# Fitting an antibody to a helix and its loops on cytochrome c

This site on cytochrome c from Hymenobacter mixes two kinds of chemistry. Aromatic rings and methionines offer greasy surface, while the loops beside them expose polar side chains and backbone groups that want hydrogen bonds. A binder, here an antibody Fv, has to accommodate both at once.

Target sequence: MMFRFALFLSLLPLLAQAGPPVLPGQAIYQKNCARCHGADGRKGANGAHDLTKSNLNAFGRTYMVTKGMGKMPAFEKVLTPAQVQQVVAYSLTLK

Starting Fv: VH: QVKLQQSGAEFVKAGASVKLSCKTSGYDFDNLIMHWVKQSPGQGLEWIGEILPAYGGANYNQKFKGKATLTVDKSSSTAYMHLNSLTSEDSAVYYCTSFGEYGFSWGQGTTVTVSS VL: DIELTQSPLSLPVSLGDQASISCTSSQSLRPFLGKIYLHWYLQKPGQSPKLLIYTVSKRASGVPDRFSGSGSGTDFTLKISRVEAADLGIYFCSQATGRPVTFGGGTKLEIK

A model of the two together, with the target as the first chain:
Amino acid sequence: MMFRFALFLSLLPLLAQAGPPVLPGQAIYQKNCARCHGADGRKGANGAHDLTKSNLNAFGRTYMVTKGMGKMPAFEKVLTPAQVQQVVAYSLTLK
Amino acid sequence: QVKLQQSGAEFVKAGASVKLSCKTSGYDFDNLIMHWVKQSPGQGLEWIGEILPAYGGANYNQKFKGKATLTVDKSSSTAYMHLNSLTSEDSAVYYCTSFGEYGFSWGQGTTVTVSS
Amino acid sequence: DIELTQSPLSLPVSLGDQASISCTSSQSLRPFLGKIYLHWYLQKPGQSPKLLIYTVSKRASGVPDRFSGSGSGTDFTLKISRVEAADLGIYFCSQATGRPVTFGGGTKLEIK
């Protein structure tokens, strides 16, 4: 499997391995969302919704990530609007 | 165009509870954010809380925690608000509103009158 | 909580006048999806509030172009270029950017 991070490709000498570029939203998702939702969106920890079965569109997911709802925390003070758009776009790819 | 039809006026005694309804049509209910707003006589508007039907979780204005409970019925595209332990201070017009990608809608309001 | 202060509280006008209503927030309003969720409503006696302007400057469907909204940061304005009888009532601003959602105290537009 190719590594999904292009870590240090633009900032450091190439390491012994370089994976394909990862989507910006994937890294944000893994850092902030995967603990509860799982790497594939299916984990459901702490009542987290299965993202692969969600009817929420980009607007609804942006609202949830930004404002939070119920047990899902708000990320508007942690993520920039661009980062929210990126993680939402990534979440819509989870099937 | 989202349409919101609220349930009829309520005349109840202090100490009772009431459940108000807000039926939606014209858009995918799962992708609406449903809000409830209180308007006291002669008065300003107060946000009670919000609920997202696809998730079923709610956020509340701290002032209304313990007073109001928001729920939805996805099969009927209807949002509900339950108000408990009513007092005369709960006498008001209550609005449901929807917020979605393509617009904002308000219901016609439901008047709740609490007698002592 | 984000407080919204409207000015004036009462605005007597003659028909055909220009009218200007101010809404000042206690803190700068952050964008959501590139938009500031600052809205204006008109409430006529016995009716629910009706959306007039959304996201600072966008007119709701059916709202005539004599209504305009503007502003940024903490200061927002609703203008009516030629007041008509149908415009009389109470105007509210609202912010849906923060939580709780909050409303201004209202401005009554009335014939002097």
């Amino acid at each position: 499997m190719m590594f999904r991070f292009a870590l240090f490709l633009s900032l450091l000498p190439l390491l012994a391995q370089a994976g394909p570029p990862v989507l910006p939203g994937q890294a944000i998702y893994q850092k902030n969302c995967a603990r509860c939702h799982g790497a594939d969106g299916r984990k459901g920890a702490n009542g987290a919704h299965d993202l692969t079965k969600s009817n929420l569109n980009a607007f609804g997911r942006t609202y949830m990530v930004t404002k939070g709802m119920g047990k899902m925390p708000a990320f508007e003070k942690v993520l920039t609007p661009a980062q929210v758009q990126q993680v939402v776009a990534y979440s819509l790819t989870l099937k | 165009q989202v349409k919101l039809q609220q349930s009829g006026a309520e005349f109840v005694k202090a100490g009772a509870s009431v459940k108000l309804s807000c039926k939606t049509s014209g858009y995918d209910f799962d992708n609406l954010i449903m809000h409830w707003v209180k308007q006291s006589p002669g008065q300003g508007l107060e946000w009670i809380g919000e609920i997202l039907p696809a998730y079923g979780g709610a956020n509340y204005n701290q002032k209304f925690k313990g007073k109001a409970t928001l729920t939805v019925d996805k099969s009927s595209s209807t949002a509900y608000m339950h108000l408990n332990s009513l007092t005369s201070e709960d006498s008001a017009v209550y609005y449901c509103t929807s917020f979605g990608e393509y617009g904002f809608s308000w219901g016609q309001g439901t008047t709740v009158t609490v007698s002592s | 909580d984000i407080e919204l202060t409207q000015s004036p509280l009462s605005l007597p006008v003659s028909l055909g006048d220009q009218a200007s209503i101010s809404c000042t927030s206690s803190q700068s309003l952050r964008p959501f999806l590139g938009k500031i969720y600052l809205h204006w409503y008109l409430q006529k006696p016995g009716q629910s509030p009706k959306l007039l302007i959304y996201t600072v400057s966008k007119r709701a469907s059916g709202v005539p172009d004599r209504f305009s909204g503007s502003g940024s940061g903490t200061d927002f304005t609703l203008k009516i270029s030629r007041v008509e009888a149908a415009d009389l009532g109470i105007y509210f601003c609202s912010q849906a950017t923060g939580r709780p959602v909050t409303f201004g105290g209202g401005t009554k537009l009335e014939i002097k």

All structures and changes in binding described here are computed, not measured. Heavy- and light-chain residues carry the prefixes H: and L:, target residues carry none, and numbering is sequential along each chain. Each variant is built on the baseline, the best design so far.

## H:G57L

H:G57, in CDR-H2, only grazes M69 and G70. H:G57L appears to impair predicted binding severely. No reliable pose emerges, so there are no contacts to explain why.

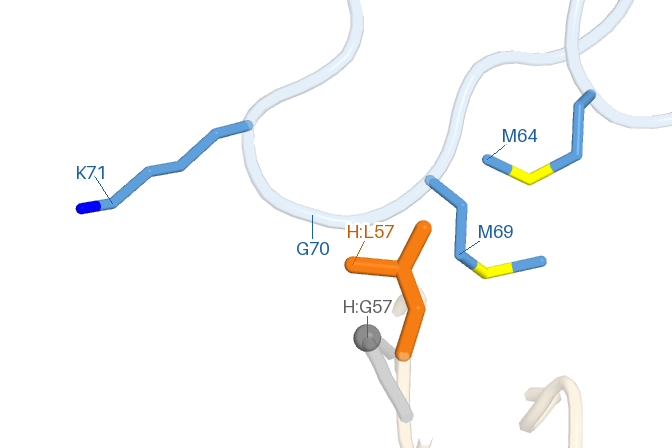
H:G57L overlaid on the earlier pose near M64, M69, G70 and K71, with the old side chain gray, the new one orange and target residues blue. In every panel, a dashed line is a polar contact in that particular model; only those that persist from model to model count as bonds in the text.

## L:P31E/L:F32L/L:V101P

In CDR-L1, L:F32 lies against F59, T62, Y63 and T66, while L:P31 has no steady target contact. Neither does L:V101 in CDR-L3. With these substitutions included, the binder is expected to track the baseline closely.

None of the new residues holds a steady contact. H:Y55 gains a backbone hydrogen bond to H49, and L:R99 trades its bond to Y63 for one to the K67 backbone, which may offset the lost ring. The starting design remains the baseline.

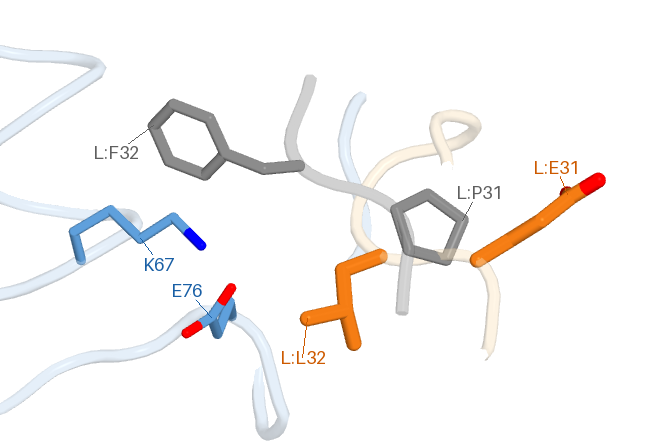
L:F32L and L:P31E near K67 and E76, with the old binder overlaid on the new pose.

## H:H35I

H:H35, in CDR-H1, just brushes Y63. The H:H35I change is predicted to be neutral for binding. Isoleucine makes no steady contact, H:Y55 gains a backbone bond to H49, and L:F32 leaves T62. The histidine probably contributes little, but the substitution is not kept.

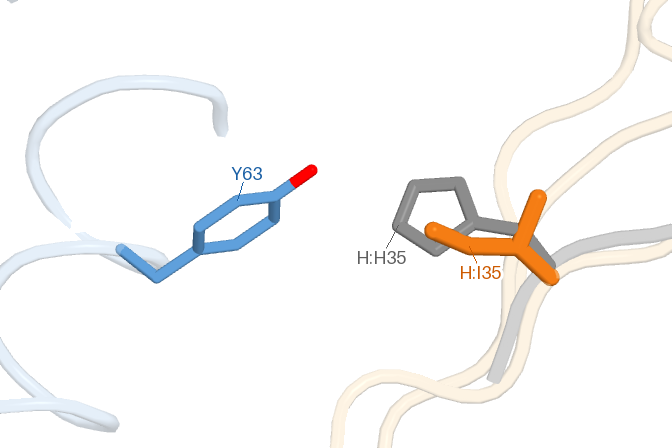
H:H35I beside Y63.

## H:D30T/H:F99P/L:P31I

H:D30 in CDR-H1 hydrogen-bonds to N55, H:F99 in CDR-H3 rests on F59 and Y63, and L:P31 has no steady partner. Against the target, this form is predicted to perform far worse than the baseline.

It finds no dependable pose. Proline removes an aromatic ring and constrains the backbone, making it a plausible cause, though the substitutions cannot be separated.

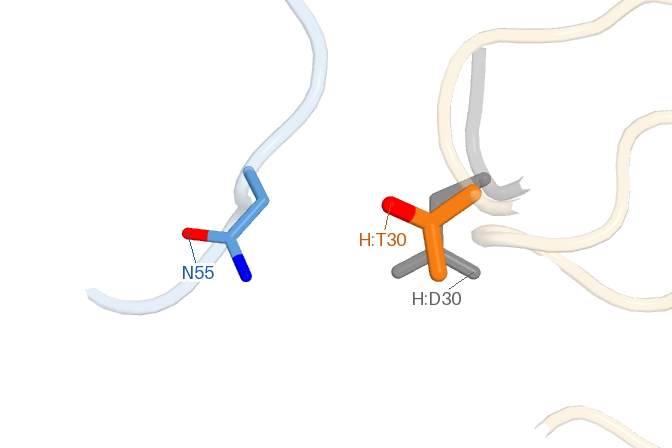
H:D30T beside N55.

## H:D30R/H:N31Y/H:G57M

H:D30 bonds to N55, and H:G57 skims M69 and G70. H:N31 hydrogen-bonds to the backbone of N55 and N57 while nestling against L56 and N57. Next to the baseline, the variant is modelled to bind much worse.

Its placement is uncertain. Tyrosine is unlikely to reproduce the short-range bonds of asparagine, but the charge reversal at H:30 or the methionine could also matter.

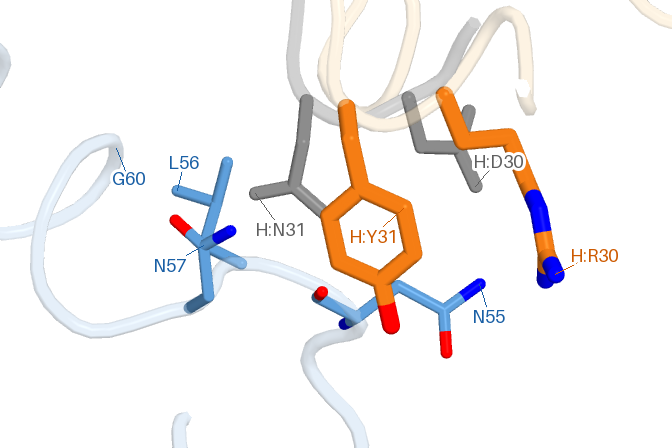
H:N31Y and H:D30R overlaid on the earlier pose near N55, L56, N57 and G60.

## H:E50Y

H:E50, in CDR-H2, hydrogen-bonds to Y63 and lies against both Y63 and M69. H:E50Y yields a binder predicted to grip the target far less firmly than the baseline.

No convincing pose remains, and here a single substitution is responsible. A carboxylate is a good acceptor for a tyrosine hydroxyl, and a bulky ring probably cannot offer the same geometry.

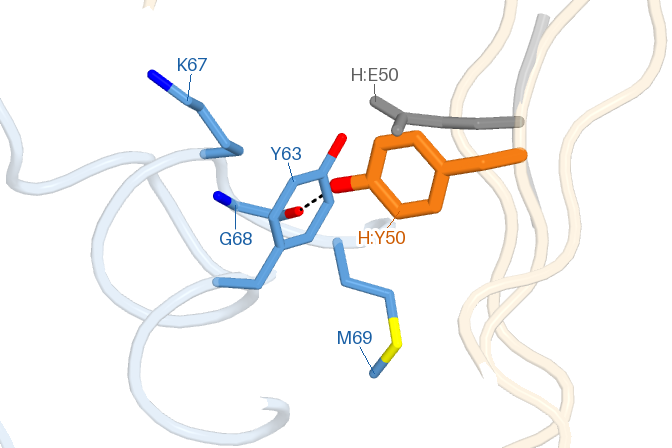
H:E50Y among Y63, K67, G68 and M69.

## L:Y37R

L:Y37, in CDR-L1, makes only glancing contact with F59. L:Y37R appears to improve predicted binding, and the variant becomes the baseline.

The arginine itself merely brushes Y63, so the benefit looks indirect. L:R30 forms a salt bridge with E76, and H:A54 settles against N55. L:R99 swaps its bond to Y63 for one to the K67 backbone, and its positive charge no longer sits close to that lysine's. These shifts may outweigh a lost backbone bond between H:A58 and G70.

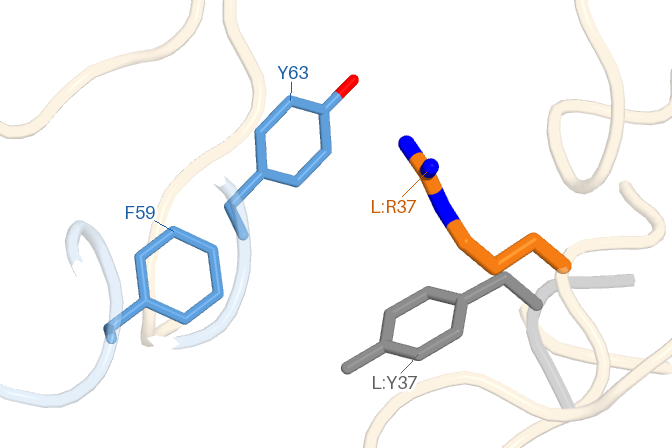
L:Y37R near F59 and Y63.

## H:N59Q/L:R30H/L:R99Q

In this baseline, H:N59 in CDR-H2 bonds to the backbone of G68 and G70 and touches M69. L:R30 pairs with E76, and L:R99 in CDR-L3 bonds to the backbone of K67 and G68. As long as these substitutions are included, the binder is expected to fall far short of the baseline.

H:Q59 keeps G68 and M69 but loses G70. The salt bridge disappears, L:Q99 only grazes K67, and L:F32 slips off F59 and T62. The combined loss of polar anchors and packing probably explains the drop.

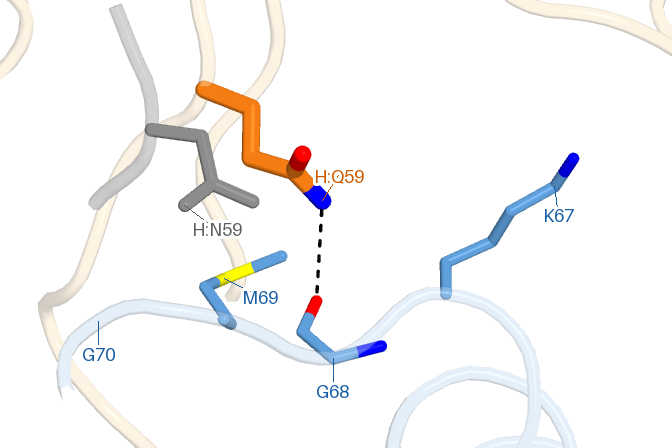
H:N59Q beside K67, G68, M69 and G70.

## H:G100Y

H:G100, in CDR-H3, has only a faint contact with F59. The H:G100Y change is computed to be neutral, and the baseline stands.

Despite its size, tyrosine engages F59 just as lightly. Elsewhere, H:A58 regains G70 and L:R99 returns to Y63, while H:A54 leaves N55 and H:Y55 loses a bond to the M69 backbone. These exchanges seem to cancel.

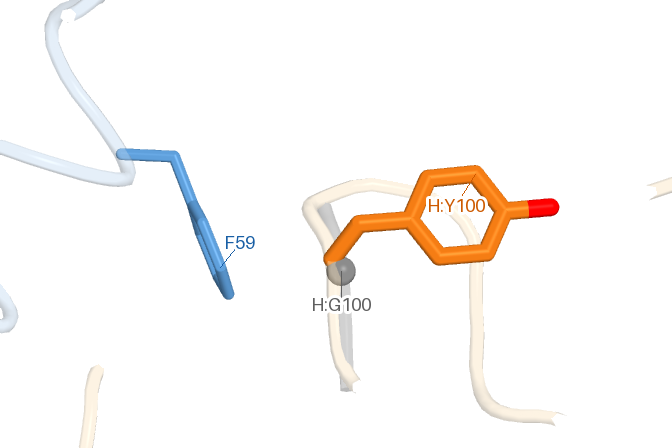
H:G100Y near F59.

## H:N31D

H:N31 holds the backbone of N55 and N57 and lies against L56 and N57. Against the target, the H:N31D form is predicted to perform worse than the baseline.

Aspartate barely reaches N55 and N57. It is nearly the same shape as asparagine but lacks the amide NH₂, so a missing donor for backbone carbonyls is the likely problem. The L:R30 salt bridge also goes, and new bonds from H:H35 to Y63 and H:A58 to G70 evidently do not compensate.

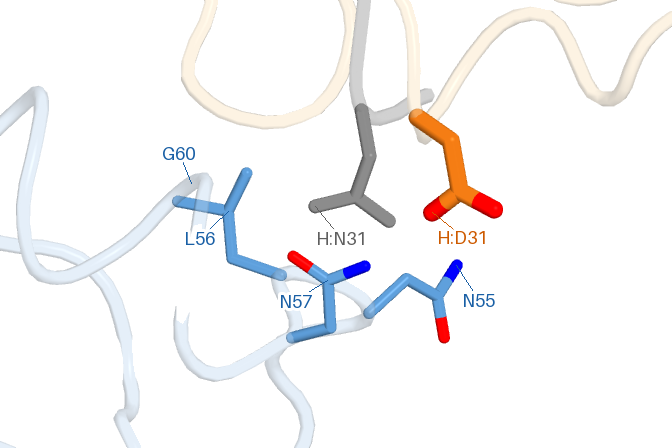
H:N31D beside N55, L56, N57 and G60.

## H:D30E/H:G57L/H:G100Y

H:D30 bonds to and rests against N55, while H:G57 and H:G100 only skim M69 and F59, respectively. Next to the baseline, this variant is predicted to bind better, and all three substitutions are carried forward.

H:E30 preserves the bond to N55, H:L57 packs against M69, and H:Y100 still just grazes F59. H:N31 adds a bond to N57 and H:Y55 engages S54, although H:I33 leaves F59.

Leucine suits a greasy methionine, but no single substitution can take the credit. H:G57L alone was very damaging in the starting design, so its effect seems to depend on the surrounding sequence, which now also includes L:R37.

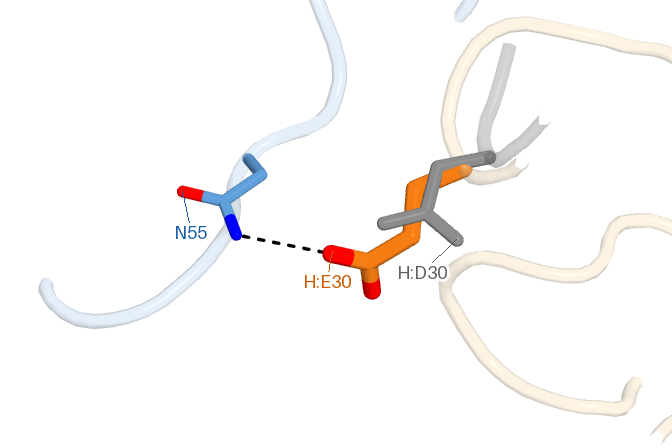
H:D30E beside N55.

## H:Y100N

H:Y100 has only its slight contact with F59. H:Y100N yields a binder expected to grip just as firmly as the baseline. Asparagine brushes F59 in the same way, suggesting that the ring is not what sustains the previous gain. The baseline keeps tyrosine.

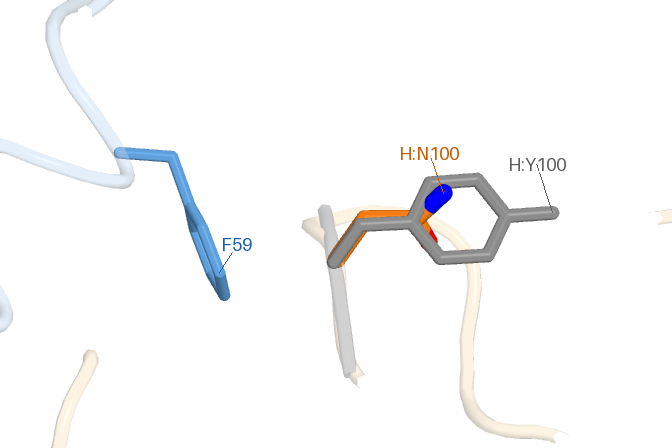
H:Y100N near F59.

## H:L52K/H:Y55H/L:R99N

In CDR-H2, H:L52 sits against L56, M64 and M69, while H:Y55 covers H49, S54, L56 and M64 and bonds to S54. L:R99 bonds to Y63. Together, the substitutions appear to impair predicted binding severely.

There is no trustworthy pose. Burying a charged lysine among leucine and methionines should be costly, though the smaller ring and shortened L:99 side chain may share the blame.

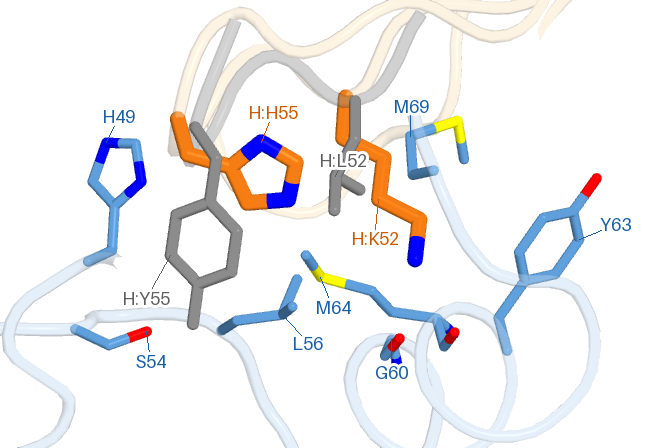
H:Y55H and H:L52K overlaid on the earlier pose near H49, S54, L56, Y63, M64 and M69.

## H:E50I/H:F99P/L:F32L

All three original residues meet Y63: H:E50 bonds to it, and H:F99 and L:F32 lie against it. They also touch M69, F59, and T66 and K67, respectively. With this set included, the binder is expected to underperform the baseline by a wide margin.

No credible pose forms. L:F32L was tolerated in an earlier combination, so suspicion falls more on the lost acceptor and the proline.

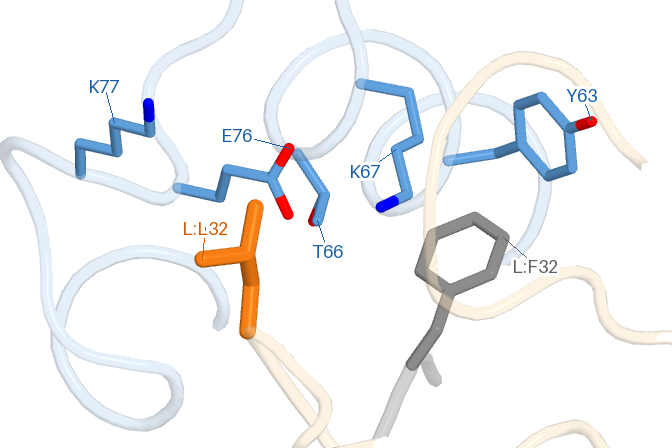
L:F32L overlaid on the earlier pose near Y63, T66, K67, E76 and K77.

## H:A54L/H:L57I/L:L33A

H:A54 touches L56, H:L57 touches M69, and L:L33 in CDR-L1 lies across F59, T62 and Y63. The combined change is predicted to hurt binding badly.

H:L54 reaches N55 as well as L56, and H:I57 stays on M69, but L:A33 only grazes T62. H:L52 also loses M69, and H:Y55 loses its packing with S54 and L56. Alanine probably leaves the helix undercovered, while the reshaped CDR-H2 may displace its own best contacts.

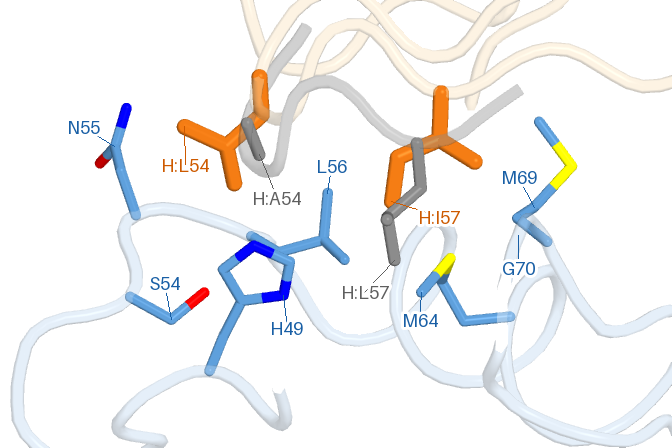
H:L57I and H:A54L near S54, N55, L56, M64, M69 and G70.

## H:E50F/L:F32W/L:R99A

H:E50 and L:R99 both hydrogen-bond to Y63, and L:F32 rests on Y63, T66 and K67. Against the target, this form is modelled to perform far worse than the baseline.

It has no reliable pose. Neither phenylalanine nor alanine can replace those side-chain bonds, and tryptophan may add crowding, but their separate effects are unknown.

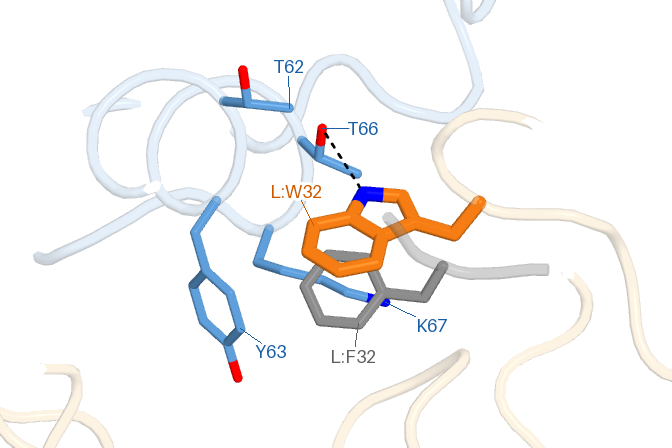
L:F32W near T62, Y63, T66 and K67.

## H:I33L/L:L33I/L:R99T

H:I33 in CDR-H1 lies against Y63, L:L33 covers F59, T62 and Y63, and L:R99 bonds to Y63. Next to the baseline, the variant is predicted to bind much worse.

The antibody adopts a different pose. H:L33 meets N57 and F59 and makes a backbone bond to N55, L:I33 lands on A89 and T93, and L:T99 has no steady partner. Altered branching and the lost arginine may together loosen the fit around Y63.

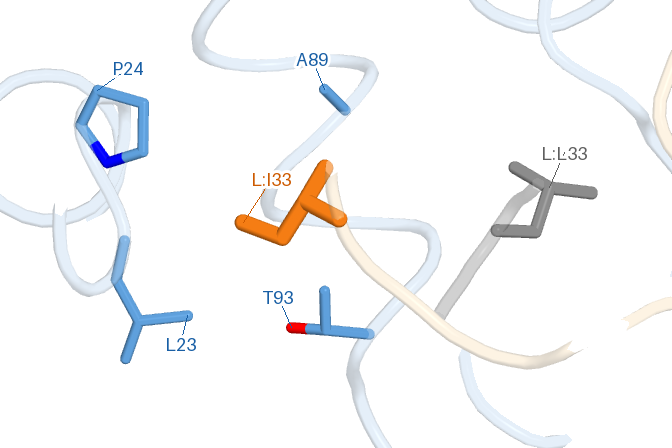
L:L33I near L23, P24, A89 and T93, with the old binder overlaid on the new pose.

## The resulting design

The best design carries L:Y37R and H:D30E/H:G57L/H:G100Y. It is predicted to bind far better than the start, with moderate confidence in the modelled interface.

Final Fv: VH: QVKLQQSGAEFVKAGASVKLSCKTSGYDFENLIMHWVKQSPGQGLEWIGEILPAYGLANYNQKFKGKATLTVDKSSSTAYMHLNSLTSEDSAVYYCTSFYEYGFSWGQGTTVTVSS VL: DIELTQSPLSLPVSLGDQASISCTSSQSLRPFLGKIRLHWYLQKPGQSPKLLIYTVSKRASGVPDRFSGSGSGTDFTLKISRVEAADLGIYFCSQATGRPVTFGGGTKLEIK

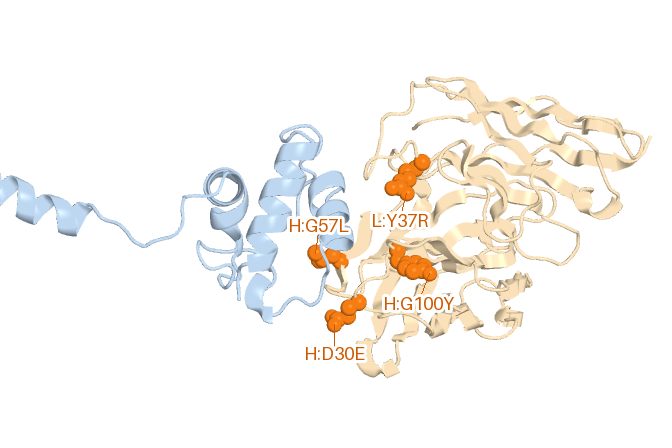
The final complex, with the target pale blue, the binder pale orange and side chains that differ from the start as orange spheres.

## What this target wants

On the helix, the predictions favor surrounding Y63 with both polar and greasy partners. Glutamate at H:50 accepts its hydrogen bond, and every variant replacing it fares far worse. H:I33, H:F99, L:F32 and L:L33 supply nonpolar packing, with H:F99 and L:L33 also covering F59. Arginine at L:99 bonds to Y63 or the nearby backbone, though its importance is never isolated.

For L56, M64 and M69, the favored cover is hydrophobic: leucine at H:52, tyrosine at H:55 and, depending on context, leucine at H:57. The exposed loop backbone suits asparagine at H:31 and H:59, with an acid at H:30 reaching N55. Arginine at L:37 seems to help indirectly, while H:100 accepts glycine, tyrosine or asparagine.

The predictions argue against ring or greasy side chains at H:50 and against losing the amide at H:31. More tentatively, since these changes come only in combinations, they discourage proline at H:99, a charge at H:52, extra bulk at H:54 and trimming L:L33.